# Mutating an antibody Fv against a ubiquitin-like domain

A phenylalanine in a loop, beside a helix that mixes charged and nonpolar side chains, marks the site that this antibody Fv addresses on a ubiquitin-like domain-containing protein from Euteleosteomorpha. All structures and binding effects here are model predictions, and experiments might show otherwise.

Target sequence: MGRLYQVVVTGFKGERMTVDLCNTDEQMRSMTVEQLKNKIAVKLPPNTGNLCFRISLIFADERLDVDSKLLSDYGIQHMSVIQLVLQVDGGLSL

Starting Fv: VH: EVQLVESGGGLVQPGGSLRLSCAASGFPFGFYYLSWVRQAPGKGLEWVANIDLDGDEIYYLDSLKGRFTISRDNAKNSLYLQMNSLRAEDTAVYYCARLKVFQRFAFAPWGQGTLVTVSS VL: DIQMTQSPSSLSASVGDRVTITCRASQGISSALAWYQQKPGKAPKLLLYAASRLHSGVPSRFSGSGSGTDFTLTISSLQPEDFATYYCQQVGTYPFTFGQGTKVEIK

In silico complex, binder last:
């Protein structure tokens, strides 16, 4: 049964937005972190390149750092809350 | 296997038009940002245009705006570049590429390119 | 537009050498910089993103550093397959501009 799948994205200042992901169960089961990122990126203001590459996504205290993993690998479901965080660039994380 | 295959290049007179195509396979096309990048023979790379998932947000190199139009057809898994009023300086290999966003902001993967030659 | 200037334009090196290529942006771009490798007749391949992050499948002898305006690509021990042209690209502000390229040749 097809339905609209969505997540809630919480911005840096606590602002919330609802992001449409897909509208079939098959699409949702196969959705990757990279595809989620692309869906979220569409909702961000234009010309956010400098800011955009600093943005990380957090779900349930886990960073969504592996683009090829499925949303289901993180337990992300319809209306899950994804938090945007601003990361310090380049020199911190390995 | 993810593939991007450009076509539609060829020899054209100045002032002419060409439409380039990029056929995509091996990934759910409608979930990805796409781009055109060109390279004149023996020269460096030059970004041409980006398009979002459904064609709502589009950016061009300013000097090409009004002459070039990027578009996509998600039902056909295809990206297009309509090039009008072509000039000798538009002679290049034209690549399509996926644009990665957020922390991975960069172009990957790339197609193998299609050559456009604008010559009298 | 942000201009990207690479140094040197070309260099000659031997297998096993440490190679350093620099890239300078005309305005601050934080770490919004990618590095690409291109061999003749081939499409570019992504090496590094976010100035220093290694793209999947790229050998660890490639590394990058820098933030703001000054960036460096380093190949710690040059291999035969590394003779190519290297490009930096800023991706912080449209239009996304490339450096002019650095050709790494056999000495």

Numbering is sequential along each chain. Antibody residues carry the label HC (heavy chain) or LC (light chain), and unlabeled residues belong to the target. Each mutant is built on, and compared with, the template, meaning the best design so far.

At the start, CDR-H1 and CDR-H2 lie along the helix from Glu34 to Val42. In CDR-H3, HC Arg98 and HC Lys100 form salt bridges with Glu34, HC Arg104 pairs with Asp67, and HC Phe102 sits between the helix and Ile55. The LC meets the loop bearing Asn50 and Phe53.

## Mutant 1: HC F31L/K100Y

HC F31L/K100Y is computed to be unfavorable. In CDR-H1, HC Phe31 rests against Met31, Gln35 and Lys39. The smaller leucine keeps the backbone hydrogen bond to Asn38, but of those neighbors reaches only Gln35. HC Tyr100 lies against Glu34 without the charge that gave lysine its salt bridge. Either loss could account for the result.

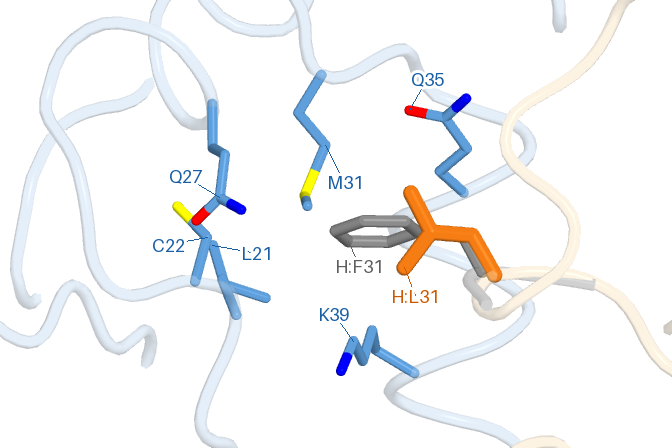
HC F31L near Met31, Gln35 and Lys39, with the old side chain gray, the new one orange and target residues blue. Dashes in these pictures mark polar contacts in a single prediction; a bond that most other predictions lack is treated as absent in the text.

## Mutant 2: HC D52F, LC Y94N

With HC D52F and LC Y94N, the Fv is much less likely to bind, by the model. HC position 52, in CDR-H2, only grazes Val42 as either residue, while LC position 94, in CDR-L3, loses a faint contact with Asn47. Nearby, HC Phe31 gains Gln27 and HC Tyr33 bonds to the Asn38 backbone. These contacts do not explain so large a decline.

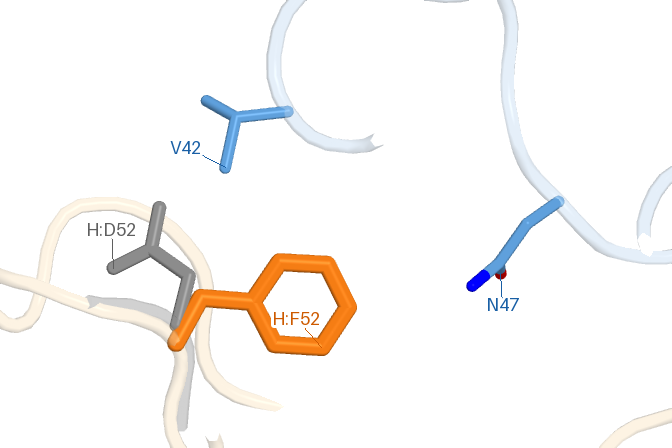
HC D52F with Val42 and Asn47.

## Mutant 3: HC Y33F/K100R

The pair HC Y33F/K100R is computed to be unfavorable. HC Phe33 still covers Asn38, Ala41 and Val42, but lacks the hydroxyl that bonded to the Val42 backbone. HC Arg100 hardly reaches Glu34, so retaining the positive charge does not retain the salt bridge. HC Tyr32 also loses its hydrogen bond to Gln35.

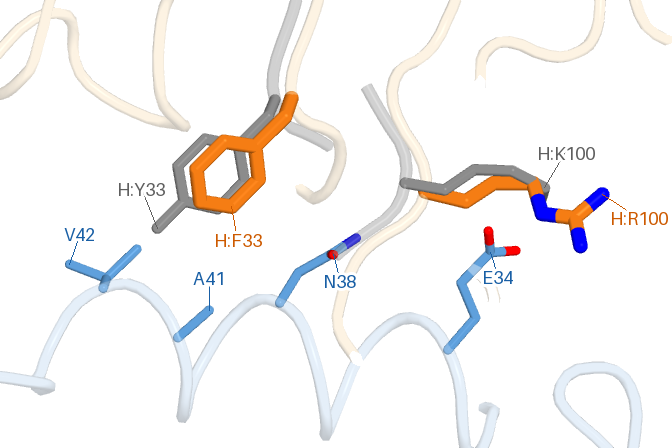
HC Y33F/K100R with Glu34, Asn38, Ala41 and Val42.

## Mutant 4: HC Y33F, LC G92W

By the model, HC Y33F with LC G92W is more likely to bind. HC Phe33 again keeps its place on the helix without the hydrogen bond. In CDR-L3, LC Trp92 preserves glycine's backbone bond to Asn50 and adds a broad side chain against Asn50 and Arg54. Contact with Phe53 passes from LC Ser30 to LC Ala50. The added tryptophan surface is a plausible source of the gain, though neither mutation is tested alone. Both enter the template.

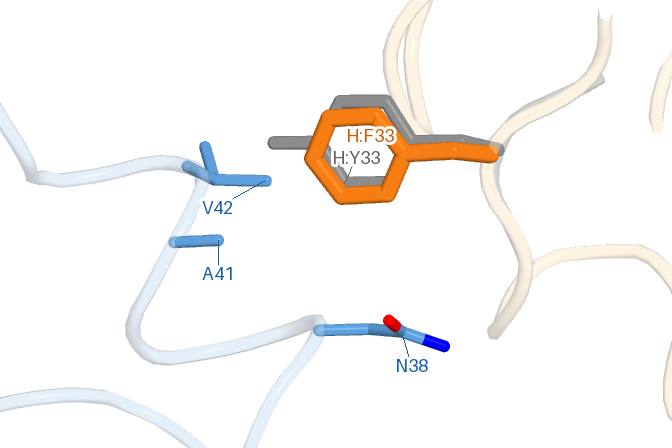
HC Y33F with Asn38, Ala41 and Val42.

## Mutant 5: HC F33D, LC A32K

Combining HC F33D and LC A32K is computed to be strongly unfavorable, and no reliable complex emerges. In the template, HC Phe33 covers Asn38, Ala41 and Val42, and LC Ala32 of CDR-L1 touches Phe53. Both mutations put charges at largely nonpolar contacts, where shedding water would probably be costly.

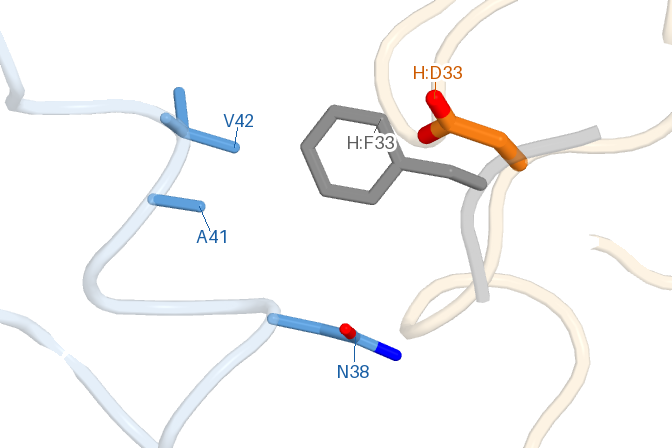
HC F33D with Asn38, Ala41 and Val42.

## Mutant 6: HC F102Y/F105L

HC F102Y/F105L leaves the Fv far less likely to bind, by the model, and its placement is uncertain. The template's HC Phe102 nestles among Lys37, Ala41, Leu44, Cys52, Ile55 and Leu57, a mostly hydrophobic pocket that may have no room or partner for a hydroxyl. HC Phe105 only brushes Cys52, but could help shape CDR-H3.

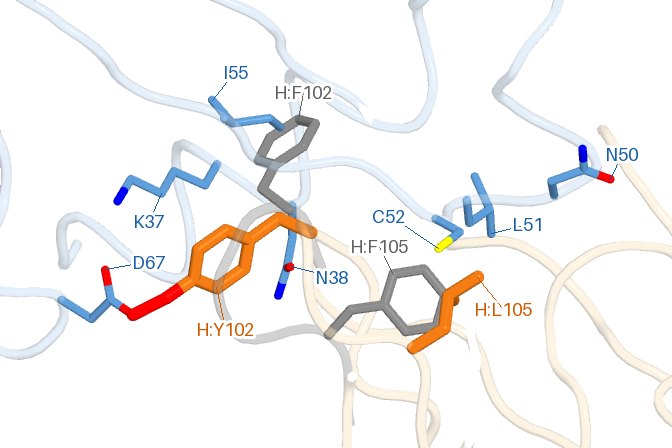
HC F102Y/F105L with Lys37, Cys52 and Ile55.

## Mutant 7: LC S30N/R53V

For LC S30N/R53V, the computed effect is unfavorable. LC position 30, in CDR-L1, stays at the fringe of Phe53, and LC position 53, in CDR-L2, has no lasting target contact before or after. The contacts offer no explanation.

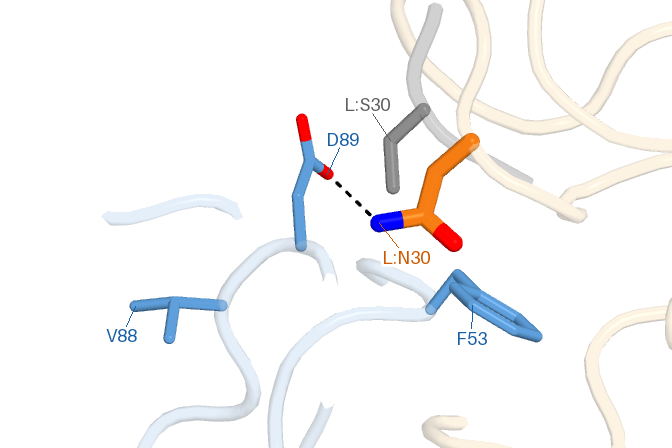
LC S30N with Phe53, Val88 and Asp89.

## Mutant 8: HC Q103L, LC A50W

Together, HC Q103L and LC A50W are computed to be highly unfavorable. HC Gln103 hydrogen-bonds to Gln87 and to the backbone of Phe53 and Ile55. Leucine exchanges these for a backbone bond to Cys52 and nonpolar contact with Ile55.

LC Trp50 meets Phe53 as alanine did, now joined by HC Phe105 and LC Trp92. However, HC Phe33 leaves Asn38 and Ala41, and HC Val101 leaves Lys37. More aromatic contact at Phe53 appears not to offset the lost polar bonds and helix contacts.

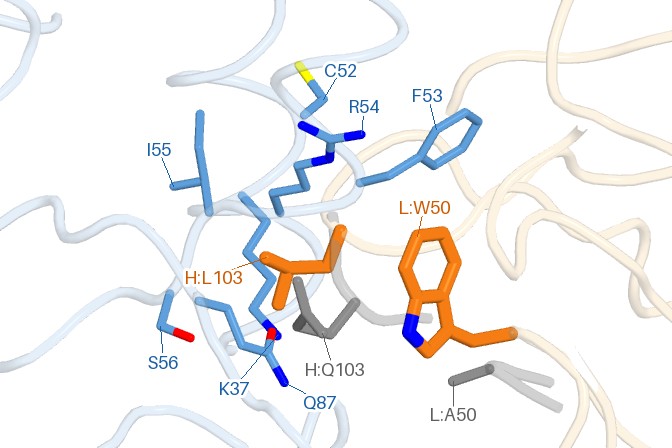
HC Q103L and LC A50W with Cys52, Phe53, Ile55 and Gln87.

## Mutant 9: HC Y59F, LC Y94F

The model rates the Fv with HC Y59F and LC Y94F less likely to bind. Each mutation removes a hydroxyl. HC Tyr59, in CDR-H2, hydrogen-bonds to the Asn47 backbone, and LC Tyr94 lightly touches the same residue. Neither phenylalanine keeps a stable contact, suggesting that this loop prefers polar partners.

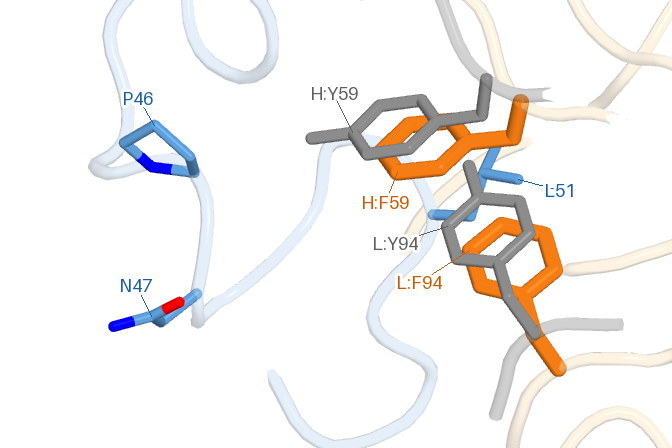
HC Y59F and LC Y94F with Pro46, Asn47 and Leu51.

## Mutant 10: HC L53F/F105L

HC L53F/F105L is computed to be very unfavorable, with no dependable binding orientation. HC Leu53, in CDR-H2, fits against Asn38, Lys39 and Val42, where a rigid ring may be too bulky. HC F105L also appears in mutant 6, so it could contribute to both declines.

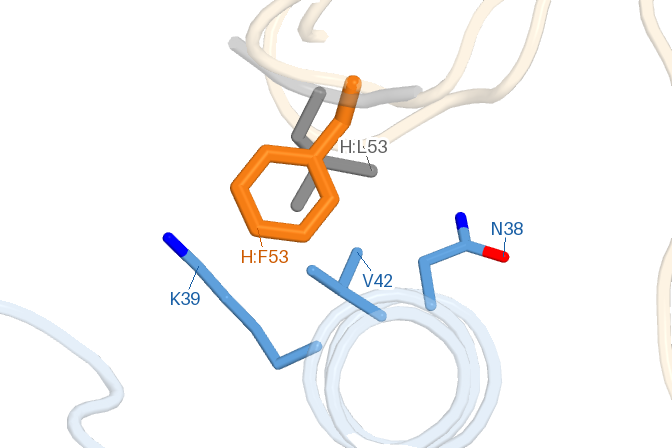
HC L53F with Asn38, Lys39 and Val42.

## Mutant 11: HC V101N, LC S31N

Introducing HC V101N and LC S31N makes binding much less likely, by the model. HC Val101 lies against Lys37 and Ala41, whereas asparagine abandons Ala41 and hydrogen-bonds to Asp67. LC Asn31 weakens serine's contact with Phe53.

HC Tyr32 gains a hydrogen bond to Glu34, and HC Gln103 one to Lys37. Yet HC Phe33 loses Asn38 and Val42, and the salt bridge from HC Arg98 to Glu34 breaks. The new bonds seem a poor exchange for the original fit on the helix.

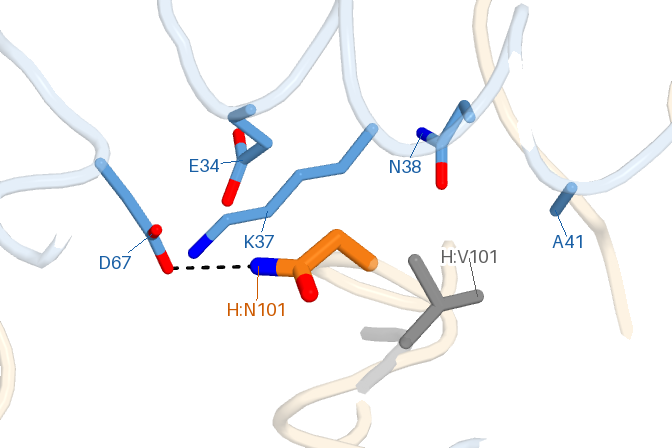
HC V101N with Lys37, Ala41 and Asp67.

## Mutant 12: HC Y32F/E57D

The computed outcome of HC Y32F/E57D is unfavorable. HC Phe32 remains against Glu34 and Gln35 but cannot make tyrosine's hydrogen bond to Gln35. In CDR-H2, the shorter HC Asp57 gives up a marginal contact with Pro46. The missing hydrogen bond is the more evident cost, although it is not isolated.

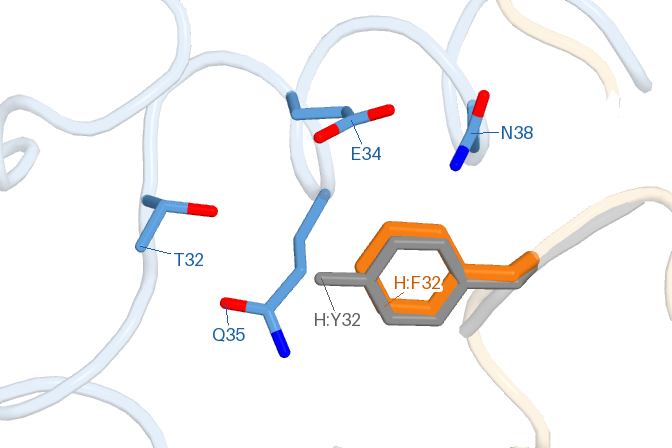
HC Y32F with Glu34, Gln35 and Asn38.

## Mutant 13: HC V101N/R104K

By the model, HC V101N/R104K is far less likely to bind. HC Asn101 again leaves Ala41, this time bonding to Glu34 and Asp67. HC Lys104 keeps the Asp67 salt bridge but lacks arginine's hydrogen bond to the Asp65 backbone.

Despite other new hydrogen bonds, HC Tyr32 loses its bond to Gln35. As in mutant 11, HC Arg98 parts from Glu34 and HC Phe33 from Asn38. The repetition suggests that a polar residue at HC position 101 disturbs the fit along the helix.

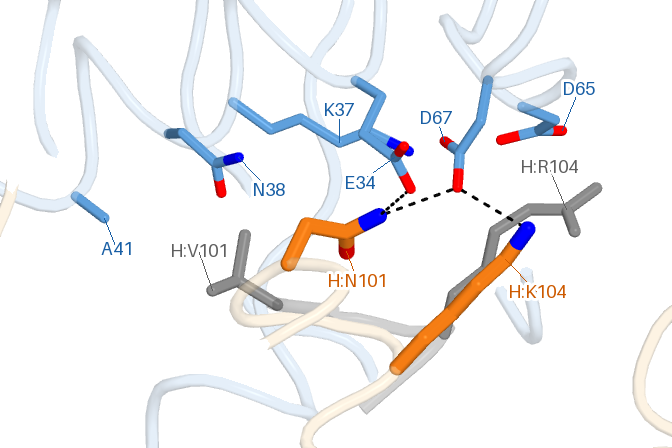
HC V101N/R104K with Glu34, Ala41, Asp65 and Asp67.

## Mutant 14: HC Y59L, LC W92Q

Pairing HC Y59L with LC W92Q is computed to be unfavorable. HC Leu59, like phenylalanine earlier, loses the bond to the Asn47 backbone. LC Gln92 only skims Gly49, Asn50 and Phe53, without tryptophan's close fit or backbone bond. HC Gln103 gains Ser56 and HC Phe105 gains Phe53, but LC Arg53 approaches the like-charged Arg63. A looser hold on the loop is a plausible cause.

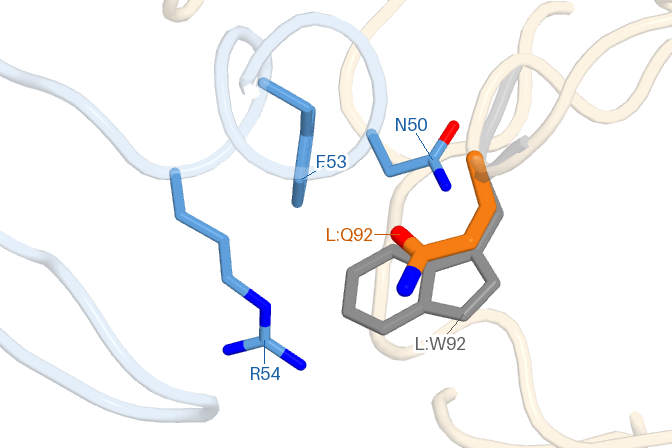
LC W92Q with Asn50, Phe53 and Arg54.

## Mutant 15: HC L53F/F102I

HC L53F/F102I is much less likely to bind, by the model, which cannot settle on a complex. Isoleucine is hydrophobic, but its shorter, branched shape may not fill the pocket that HC Phe102 occupies beside Leu44 and Ile55. HC L53F also accompanies the decline in mutant 10, so responsibility remains unresolved.

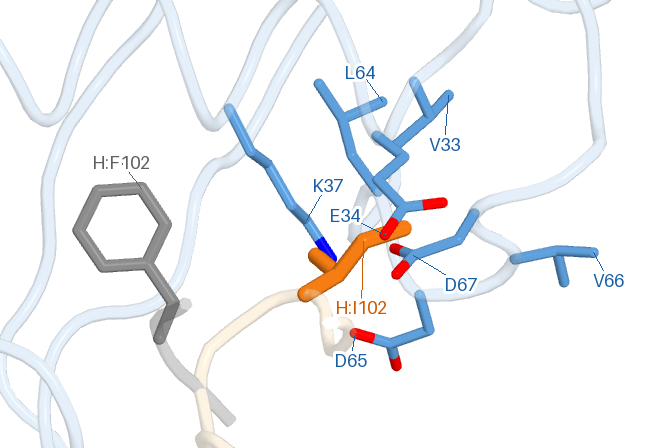
HC F102I, laid onto the template's pose, with Glu34, Lys37 and Asp67.

## Mutant 16: HC E57R, LC T93D

HC E57R with LC T93D is computed to be favorable. Where HC Glu57 only grazes Pro46, arginine hydrogen-bonds to the backbone of Ala41, Val42 and Leu44. The C-terminal end of a helix exposes carbonyl oxygens, which suit a positive hydrogen-bond donor better than a carboxylate.

In CDR-L3, LC Asp93 rests against Asn50, whereas threonine has no persistent contact. HC Val101 gains Asn47 and HC Gln103 forms a backbone-to-backbone bond with Phe53, while HC Phe102 loses Leu57. The individual contributions are unknown, and both mutations enter the template.

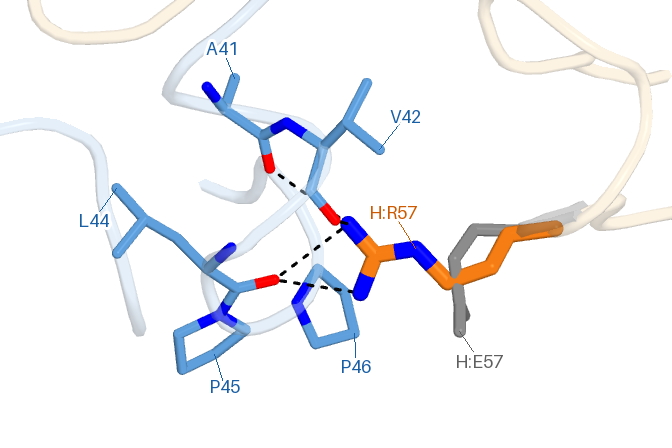
HC E57R with Ala41, Val42, Leu44 and Pro46.

## Mutant 17: LC S30K/W92H

The model finds LC S30K/W92H less likely to bind. In this template, LC Ser30 hydrogen-bonds to Asp89, whereas lysine lies against Arg54 and probably meets repulsion. LC His92 still touches Asn50 but loses tryptophan's contact with Gly49 and its backbone bonds to both residues. Among smaller shifts across the HC, the bond from HC Arg57 to Ala41 disappears.

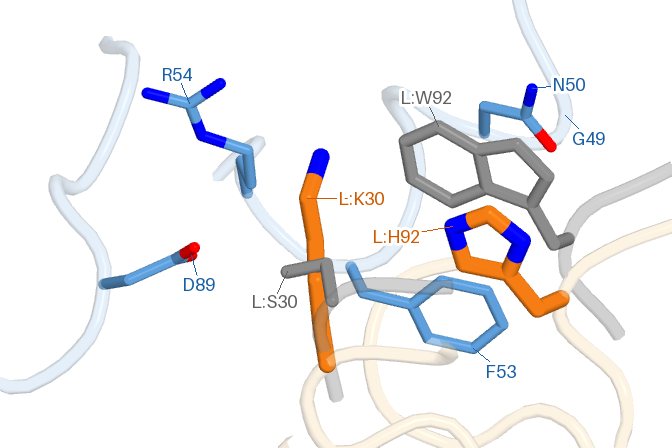
LC S30K/W92H with Gly49, Asn50, Arg54 and Asp89.

## Mutant 18: HC R104D, LC W92P

The combination of HC R104D and LC W92P is computed to be unfavorable. HC Asp104 removes a like-charge approach to Lys37, but forfeits the Asp65 bond and sets a negative charge beside Asp67, which now pairs with HC Lys100. LC Pro92 touches Asn50 but has no backbone NH, and the bonds to Gly49 and Asn50 vanish. HC Arg57 and HC Gln103 also lose bonds, to Ala41 and Phe53 respectively.

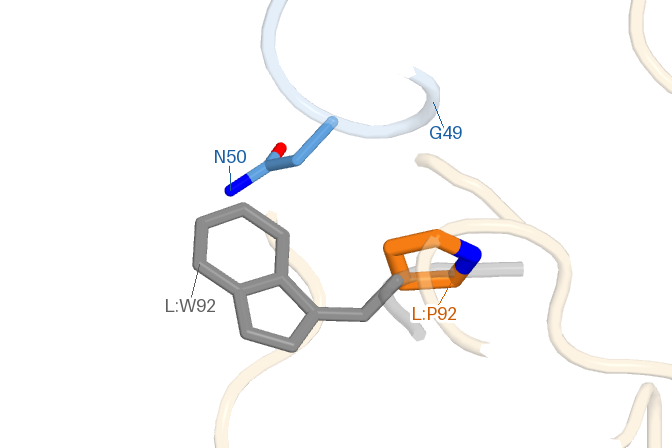
LC W92P with Gly49 and Asn50.

## What the target wants from a binder

The best design is mutant 16, which carries HC Y33F/E57R and LC G92W/T93D. It has a confidently modelled interface and is far more likely to bind than the starting Fv, by the model.

Final Fv: VH: EVQLVESGGGLVQPGGSLRLSCAASGFPFGFYFLSWVRQAPGKGLEWVANIDLDGDRIYYLDSLKGRFTISRDNAKNSLYLQMNSLRAEDTAVYYCARLKVFQRFAFAPWGQGTLVTVSS VL: DIQMTQSPSSLSASVGDRVTITCRASQGISSALAWYQQKPGKAPKLLLYAASRLHSGVPSRFSGSGSGTDFTLTISSLQPEDFATYYCQQVWDYPFTFGQGTKVEIK

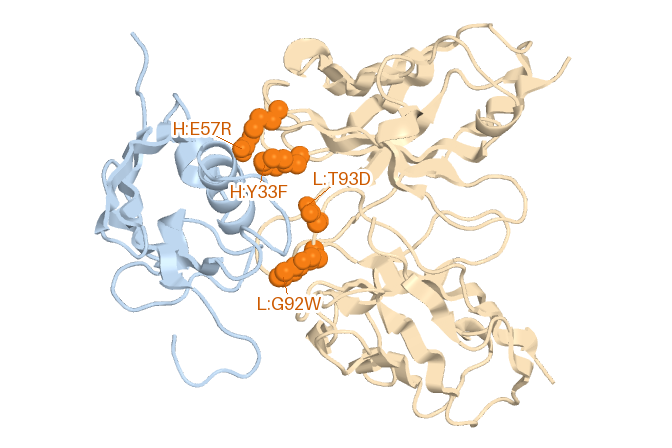
The final complex, with the target pale blue, the Fv pale orange and side chains that differ from the start as orange spheres.

Because mutations come in pairs, preferences at single positions are inferences. Along the helix, the predictions favor aromatic rings at HC positions 31 to 33, including the hydroxyl of HC Tyr32, and aliphatic HC Leu53 and HC Val101. HC Phe102 fills the hydrophobic pocket. Positive side chains serve the edges: HC Arg98 and HC Lys100 at Glu34, HC Arg104 at Asp67, and HC Arg57 at the helix-end carbonyls.

The loop from Pro46 to Phe53 appears to want backbone hydrogen bonds backed by close packing. LC Trp92 supplies both, supported by LC Asp93, HC Tyr59, LC Tyr94, HC Gln103 and HC Phe105. Small LC Ala32 and LC Ala50 suit Phe53, and LC Ser30 reaches Asp89.

The predictions disfavor charged or polar replacements at the nonpolar contacts, changes in shape at HC positions 53, 102 and 105, smaller residues at LC position 92, and like charges beside Arg54 or Asp67. They also argue against gaining new contacts at the expense of the fit along the helix.